User: A tryptophan on a strand, with a lysine nearby, marks the site on this target, a HIT domain-containing protein. The binder is an antibody Fv.

Target: MENCIFCKIVKGELPSHKVYEDGNFLAFLSINPESPGHTVVIPKAHYRWVWNVPNAGEYFEIAKKIALALEKAFETDFILSKIIGEEVPHAHIWVYPGESPSQSFGESSKKDFVGNAEKIKRSIESRK

Starting binder: VH: EVQLVQSGAEVKKPGASVKVSCKASGYDFTGLVTHWVRQAPGQGLEWIGGIVSEDSYAKYRQKFQGRVTMTADTSTSTVYMELSSLRSEDTAVYYCARFIILWLVPATDTNVDVWGQGTLVTVSS VL: DVQVTQSPSSLSASVGDRVTITCRSSQSVSKNSPYYSLSWYLHKPGKAPQLLIYEIDDRASGVPDRFSGSGSGTDFTLTISSLQPEDFATYYCMQRVSMRGTFGQGTKVEIK

Predicted structure:
Amino acid sequence: MENCIFCKIVKGELPSHKVYEDGNFLAFLSINPESPGHTVVIPKAHYRWVWNVPNAGEYFEIAKKIALALEKAFETDFILSKIIGEEVPHAHIWVYPGESPSQSFGESSKKDFVGNAEKIKRSIESRK
Amino acid sequence: EVQLVQSGAEVKKPGASVKVSCKASGYDFTGLVTHWVRQAPGQGLEWIGGIVSEDSYAKYRQKFQGRVTMTADTSTSTVYMELSSLRSEDTAVYYCARFIILWLVPATDTNVDVWGQGTLVTVSS
Amino acid sequence: DVQVTQSPSSLSASVGDRVTITCRSSQSVSKNSPYYSLSWYLHKPGKAPQLLIYEIDDRASGVPDRFSGSGSGTDFTLTISSLQPEDFATYYCMQRVSMRGTFGQGTKVEIK
């Protein structure tokens, strides 16, 4: 869609810190993260809701791949996910490390976008 | 630069309807939420509702549910707010606005609000 | 619906005074939440409202350093460290829950 912010990110018309991309899906860091590595996973094609994505199984496998990468990159097994979607009319899934009494993150670490993206990409690639 | 330009002042009788337009110009932000806010004389700001222009997904404050309808025409980058069954207490200045979007990408102008100039609607006998 | 209460409803102050306005919300707000947010607005008659503070304590583009926001949970404060002639206006806090907004009733700041 011409006016969609996420479609513009897919086309490269708006900047993003991408951590994963394939033929159908793109994952990039949220600019207002809940925690370090807070990732937004979207279909490249424009669908209004997550539930409209025809290859939903593949979509959730990508979200799972991101969750496992975050576990490794940020040394945690507590990963949260949300599907909200009212304000941006392009399907998106959030995946991010959770905070708990035994684990919290500093504000500066949340916004180290370059460093966090690098950790996540290395974690995705290190499946050897 | 995004600007929101609203239709002109209206004078209506009780029981009538009013339809206010809000046209976006500059850049294509019509795919985002357009909000409507009003201020009656001597009163504070009051949120009425909002619409995602791309698919007409809309939410309204409960007090206006059933009397307000928001619609969009993406081909003209215009959003409309229609308020029916007008009463004298609906006399107000009506604003359209795009609020700052906190979790979107760091485009240069995304950390500011955009407001229309306001439309006075007067409801009198 | 979220309830948002401001205090005081009005105040009188002189140029150079420090002004503090408080806002209490029925809904807790945390920093960097995309679902909940808390903002402060300035509104003068005949003009559209102007965003001053978003996300509790972030200053909007072009807003002078004398404006600051603070708070957590349900209690928030706008501070004007040294009131200027152009600052006599009505101030609103606004809480947003996703698309839905709620303004406080406003605080009118008048010249003494």

How should I read the trials?

Advisor: All structures and binding outcomes here are computed, and none is measured. H: and L: mark the binder's heavy and light chains, and residues without a prefix are the target's. Numbering is sequential along each chain. Each trial modifies the best design so far, the incumbent, and is compared with it.

User: What does H:V105S do in CDR-H3?

Advisor: The starting design has no reliable pose, so the valine's partners are unknown. Serine leaves predicted binding about the same and the pose unresolved. Valine stays.

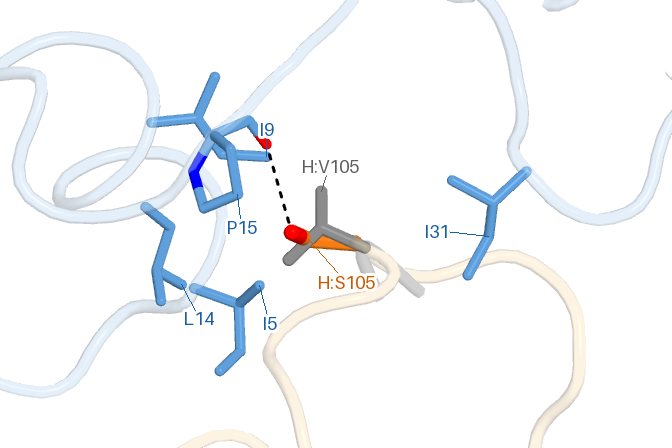
H:V105S beside I5, L14 and I31, with the old side chain gray, the new one orange and target residues blue. In every panel, a dashed line is a polar contact in that particular model; only those that persist from model to model count as bonds in the text.

User: And H:T30N + L:S98A?

Advisor: These CDR-H1 and CDR-L3 residues have no assignable contacts either. The pair underperforms in silico and is dropped, with no dependable structure to explain why.

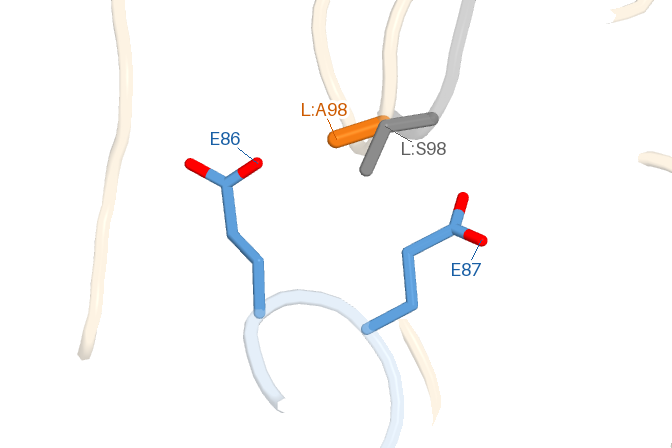
L:S98A with E86 and E87.

User: What about L:N32K?

Advisor: This CDR-L1 asparagine has no known partner. The mutation is predicted to improve binding and becomes the incumbent. A credible pose emerges, though the lysine only grazes E34, too little to explain the gain.

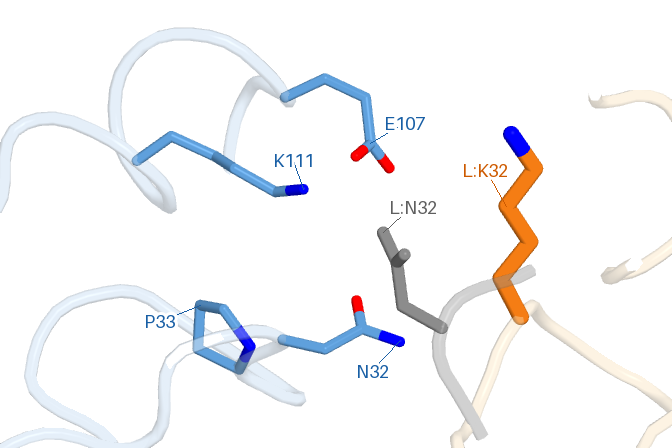
L:N32K with the target's N32, P33, E107 and K111.

User: How does H:E54Y + L:S33K + L:M99H fare?

Advisor: H:E54 in CDR-H2 rests against M1 and P89, L:S33 in CDR-L1 hydrogen-bonds to E34, and L:M99 in CDR-L3 lies against E86. The trio scores far below the incumbent and is discarded. The pose becomes uncertain, and no single mutation can be blamed.

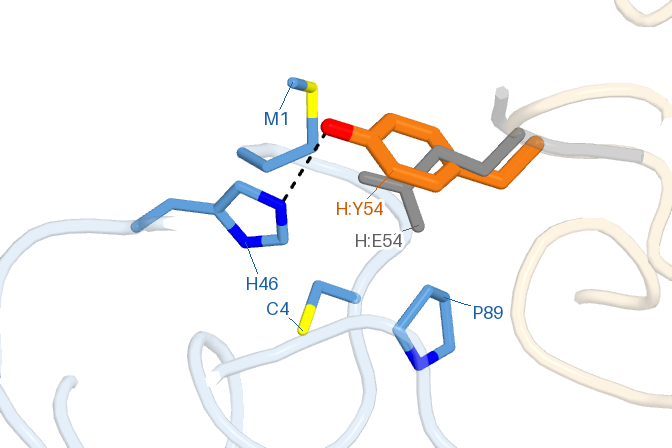
H:E54Y with M1, C4, H46 and P89.

User: What happens with H:L102P?

Advisor: This CDR-H3 leucine brushes I31 and N32 in a target loop. Predicted binding hardly changes, so leucine stays. Proline makes a backbone hydrogen bond to N32 and L:P34 meets E34, but H:W103 leaves V40 and L:K31 loses its salt bridge to E99. The gains and losses may cancel.

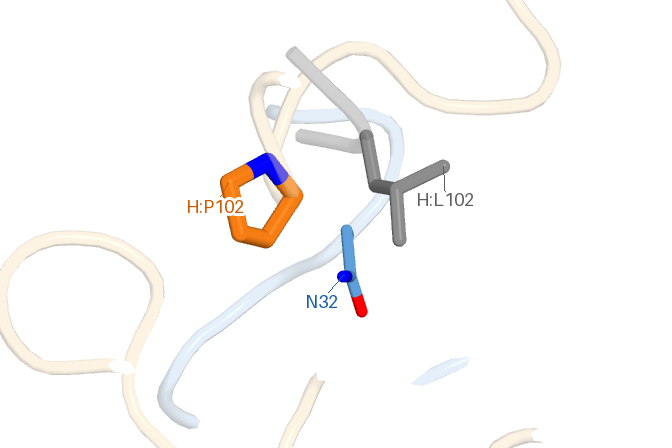
H:L102P with the target's N32.

User: And H:E54F + H:Y57R, both in CDR-H2?

Advisor: H:E54 touches M1 and P89, while H:Y57 lies against W49 and E86 and hydrogen-bonds to the latter. The pair is predicted to weaken binding greatly and is rejected. No trustworthy pose remains. Losing tyrosine's combination of ring and hydroxyl could matter, but its effect is not isolated.

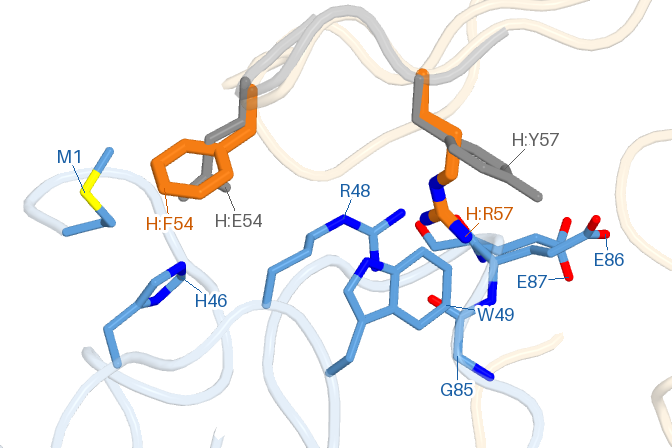
H:E54F + H:Y57R laid onto the earlier design's pose, with M1, H46, W49 and E86.

User: What comes of H:E54A + L:Y35D?

Advisor: H:E54 again starts against M1 and P89, and L:Y35 in CDR-L1 leans on I84. The variant scores about level with the incumbent and is not kept. Alanine skims M1, N3 and P89. Aspartate contacts I84 and the strand tryptophan, W94, and forms a salt bridge with K82, but sits near the similarly charged E34. L:P34 gains contact with E34, while H:I101 loses E87 and the L:K31 bridge to E99 breaks. These costs may offset the new charge pair.

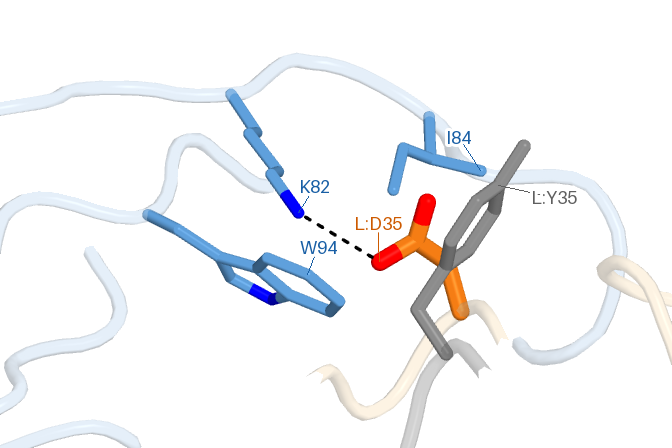
L:Y35D with K82, I84 and W94.

User: What about H:D28Y + H:V33K + L:M99H?

Advisor: In CDR-H1, H:D28 touches N3 and H:V33 touches E87, while L:M99 meets E86. This set underperforms badly in silico and is dropped. It cannot be placed reliably. L:M99H has now appeared in two large setbacks, which makes it suspect, though it has company both times.

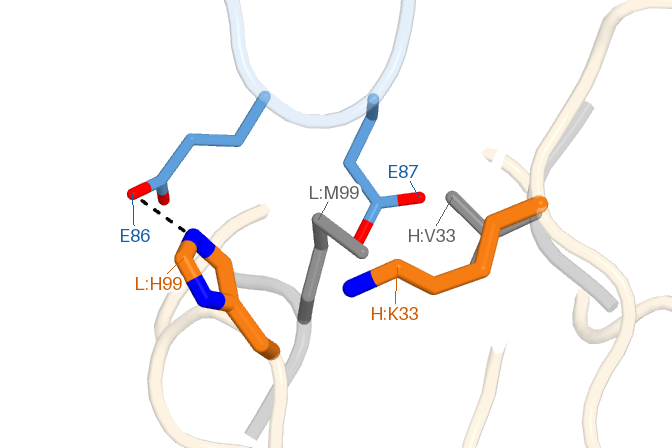
L:M99H + H:V33K with E86 and E87.

User: And H:D55Y + L:S98R?

Advisor: H:D55 in CDR-H2 forms a salt bridge with R48, and L:S98 hydrogen-bonds to E86. Replacing both is predicted to impair binding severely, so both stay. The variant has no convincing pose. Tyrosine cannot supply the charge that pairs with R48, and arginine may be too long for serine's place, even beside an acid.

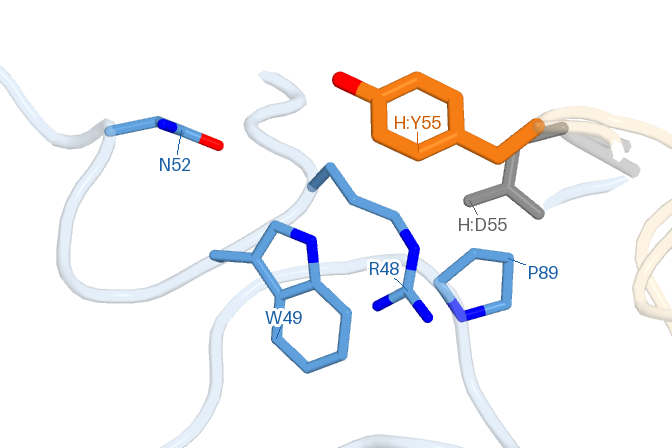
H:D55Y with R48, W49, N52 and P89.

User: How does L:K32N + L:S33K + L:Y35D do?

Advisor: In the incumbent, L:K32 grazes E34, L:S33 hydrogen-bonds to it, and L:Y35 leans on I84. This CDR-L1 combination is predicted to strengthen binding greatly and becomes the incumbent.

The restored L:N32 nestles against L80, G98 and E99, with backbone-mediated hydrogen bonds to Y96 and E99. L:K33 only brushes K82. L:D35 forms a salt bridge with K82 and contacts I84 and W94, this time without E34 close by. L:P34 gains H38 and Y96, although L:K31 loses its E99 bridge and approaches the positive K110.

The loop probably fits as a unit. Lysine was preferred to L:N32 earlier, and the other two mutations appeared in variants that brought no gain, so their value seems to depend on context.

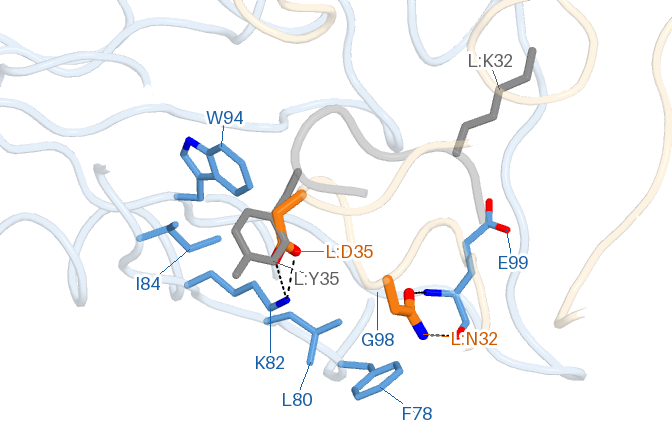
L:K32N + L:Y35D with L80, K82, I84, W94 and E99, the old binder laid onto the new pose.

User: What does H:F29S + H:L102P do?

Advisor: H:F29 in CDR-H1 has no persistent target contact, and H:L102 now makes a backbone hydrogen bond to N32. The pair outperforms the incumbent in silico and replaces it. Serine finds no lasting partner, proline keeps the bond, and L:R100 loses a salt bridge to E86. These contacts do not explain the gain. Loop shape or stiffness may, but proline alone was neutral earlier, so neither mutation can claim the credit.

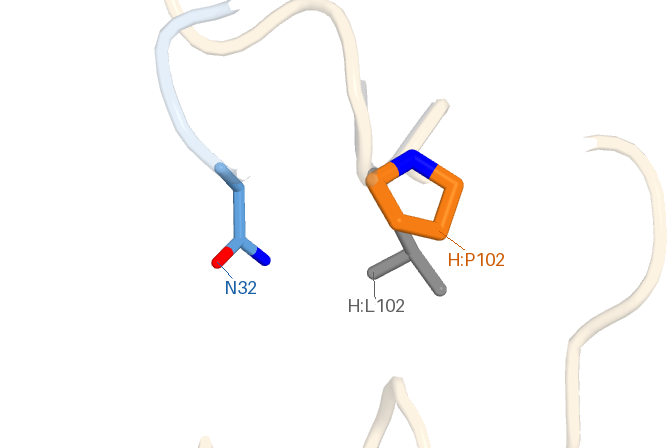
H:L102P beside the target's N32.

User: And H:Y27Q + H:W103E?

Advisor: H:Y27 in CDR-H1 just reaches K8. H:W103 in CDR-H3 sits among F6, V40, V88, H92 and W94, with backbone hydrogen bonds to S30 and I31. The variant scores far below the incumbent and is discarded. Glutamine has no stable contact. Glutamate retains V88 and W94 and hydrogen-bonds to H92, but lies near the negative E87. H:L104 loses F6 and L:D35 loses W94, while L:P34 gains E34. The likeliest cause is trading a large ring for an acid in a mostly hydrophobic pocket, though H:Y27Q may contribute.

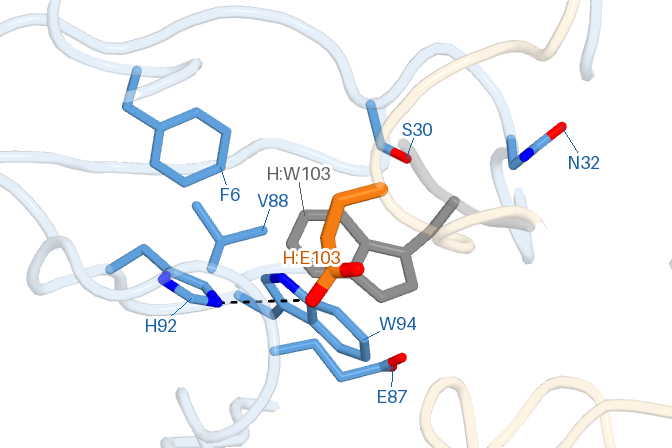
H:W103E with F6, E87, V88, H92 and W94.

User: What about H:L32F + L:D58L?

Advisor: H:L32 in CDR-H1 contacts I5 and V88, and L:D58 in CDR-L2 skims the target's N32. Predicted binding is essentially unchanged, and the incumbent stays. Phenylalanine keeps only I5, the new leucine brushes N32 and K111, and H:V105 loses I31. The added hydrophobic surface apparently finds little to cover.

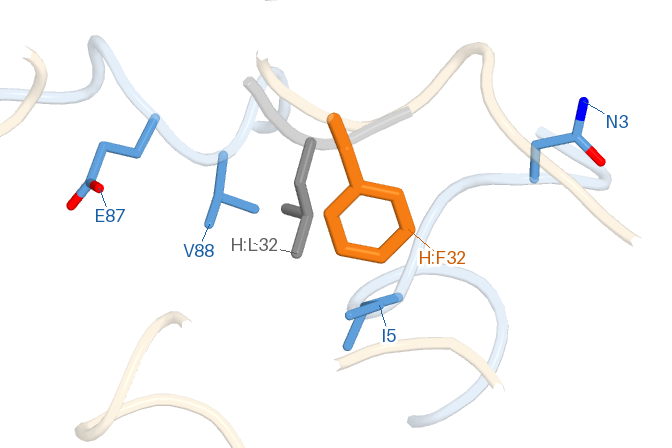
H:L32F with N3, I5, E87 and V88.

User: What happens with L:P34L?

Advisor: This CDR-L1 proline sits against the rings of H38, W94 and Y96. Leucine is predicted to weaken binding sharply and is rejected. It keeps only W94. L:K31 moves away from E99 and K110, and H:D28 loses a hydrogen bond to N3, though H:E54 gains H46. Proline's compact ring probably both fits this aromatic patch and holds the loop in shape.

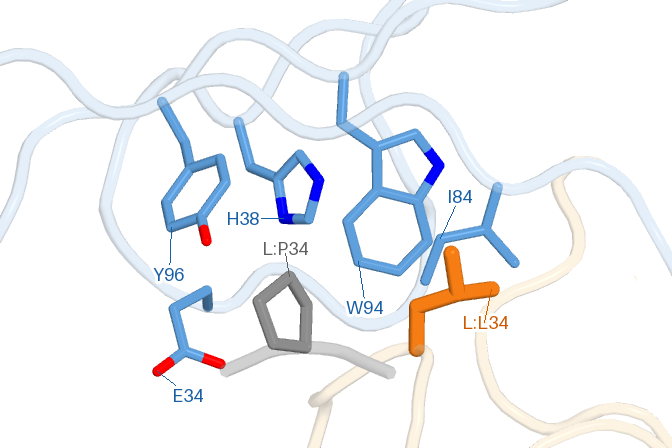
L:P34L with H38, W94 and Y96.

User: And L:D35L + L:Y54F?

Advisor: L:D35 pairs with K82 and touches I84 and W94, while the framework residue L:Y54 grazes the target's N32. In silico, the pair underperforms by a wide margin and is dropped. Leucine keeps only I84, and phenylalanine still grazes N32. Again H:D28 loses its bond to N3, and L:K31 leaves E99 and K110. The missing salt bridge is the likelier cause, although the mutations are not separated.

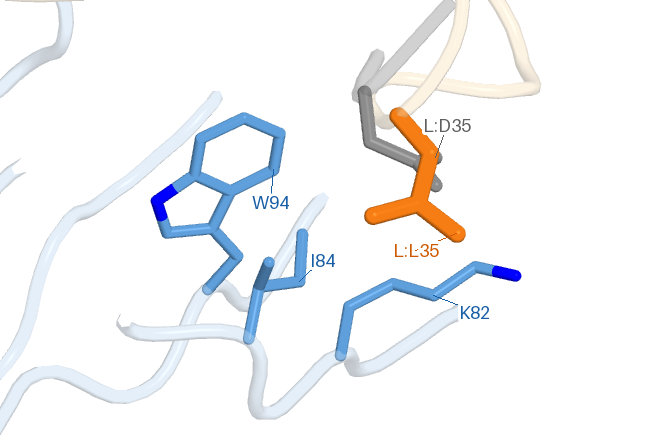
L:D35L with K82, I84 and W94.

User: Which design is best overall?

Advisor: The one carrying H:F29S + H:L102P + L:S33K + L:Y35D, with L:N32 back as it began. It far outperforms the start in silico and has a confidently predicted interface.

Final binder: VH: EVQLVQSGAEVKKPGASVKVSCKASGYDSTGLVTHWVRQAPGQGLEWIGGIVSEDSYAKYRQKFQGRVTMTADTSTSTVYMELSSLRSEDTAVYYCARFIIPWLVPATDTNVDVWGQGTLVTVSS VL: DVQVTQSPSSLSASVGDRVTITCRSSQSVSKNKPDYSLSWYLHKPGKAPQLLIYEIDDRASGVPDRFSGSGSGTDFTLTISSLQPEDFATYYCMQRVSMRGTFGQGTKVEIK

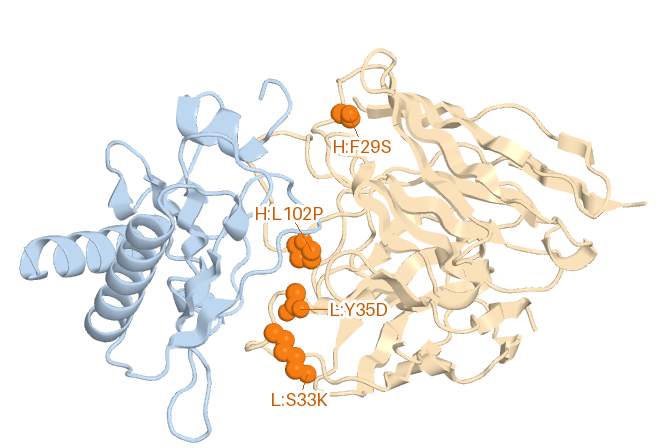
The whole final complex, target pale blue and binder pale orange, with side chains that differ from the start as orange spheres.

User: What does this target want from a binder?

Advisor: The predictions favor a large aromatic, H:W103, in the pocket lined by F6, V40, V88, H92 and W94, with hydrophobic H:L32, H:L104 and H:V105 around it. In CDR-L1 they favor compact L:P34 against the target's rings, acidic L:D35 beside K82 and, in that setting, hydrogen-bonding L:N32 at Y96 and E99.

Polar partners complete the modelled interface: H:D55 for R48, L:R96 for E87, and H:Y57, H:K59 and L:S98 for E86. Their individual worth is less certain.

The predictions argue against replacing L:P34 with leucine and, from combined mutations, against putting an acid in the aromatic pocket, removing the acids facing K82 and R48, or disturbing the partners of E86 and E87, even with positively charged side chains.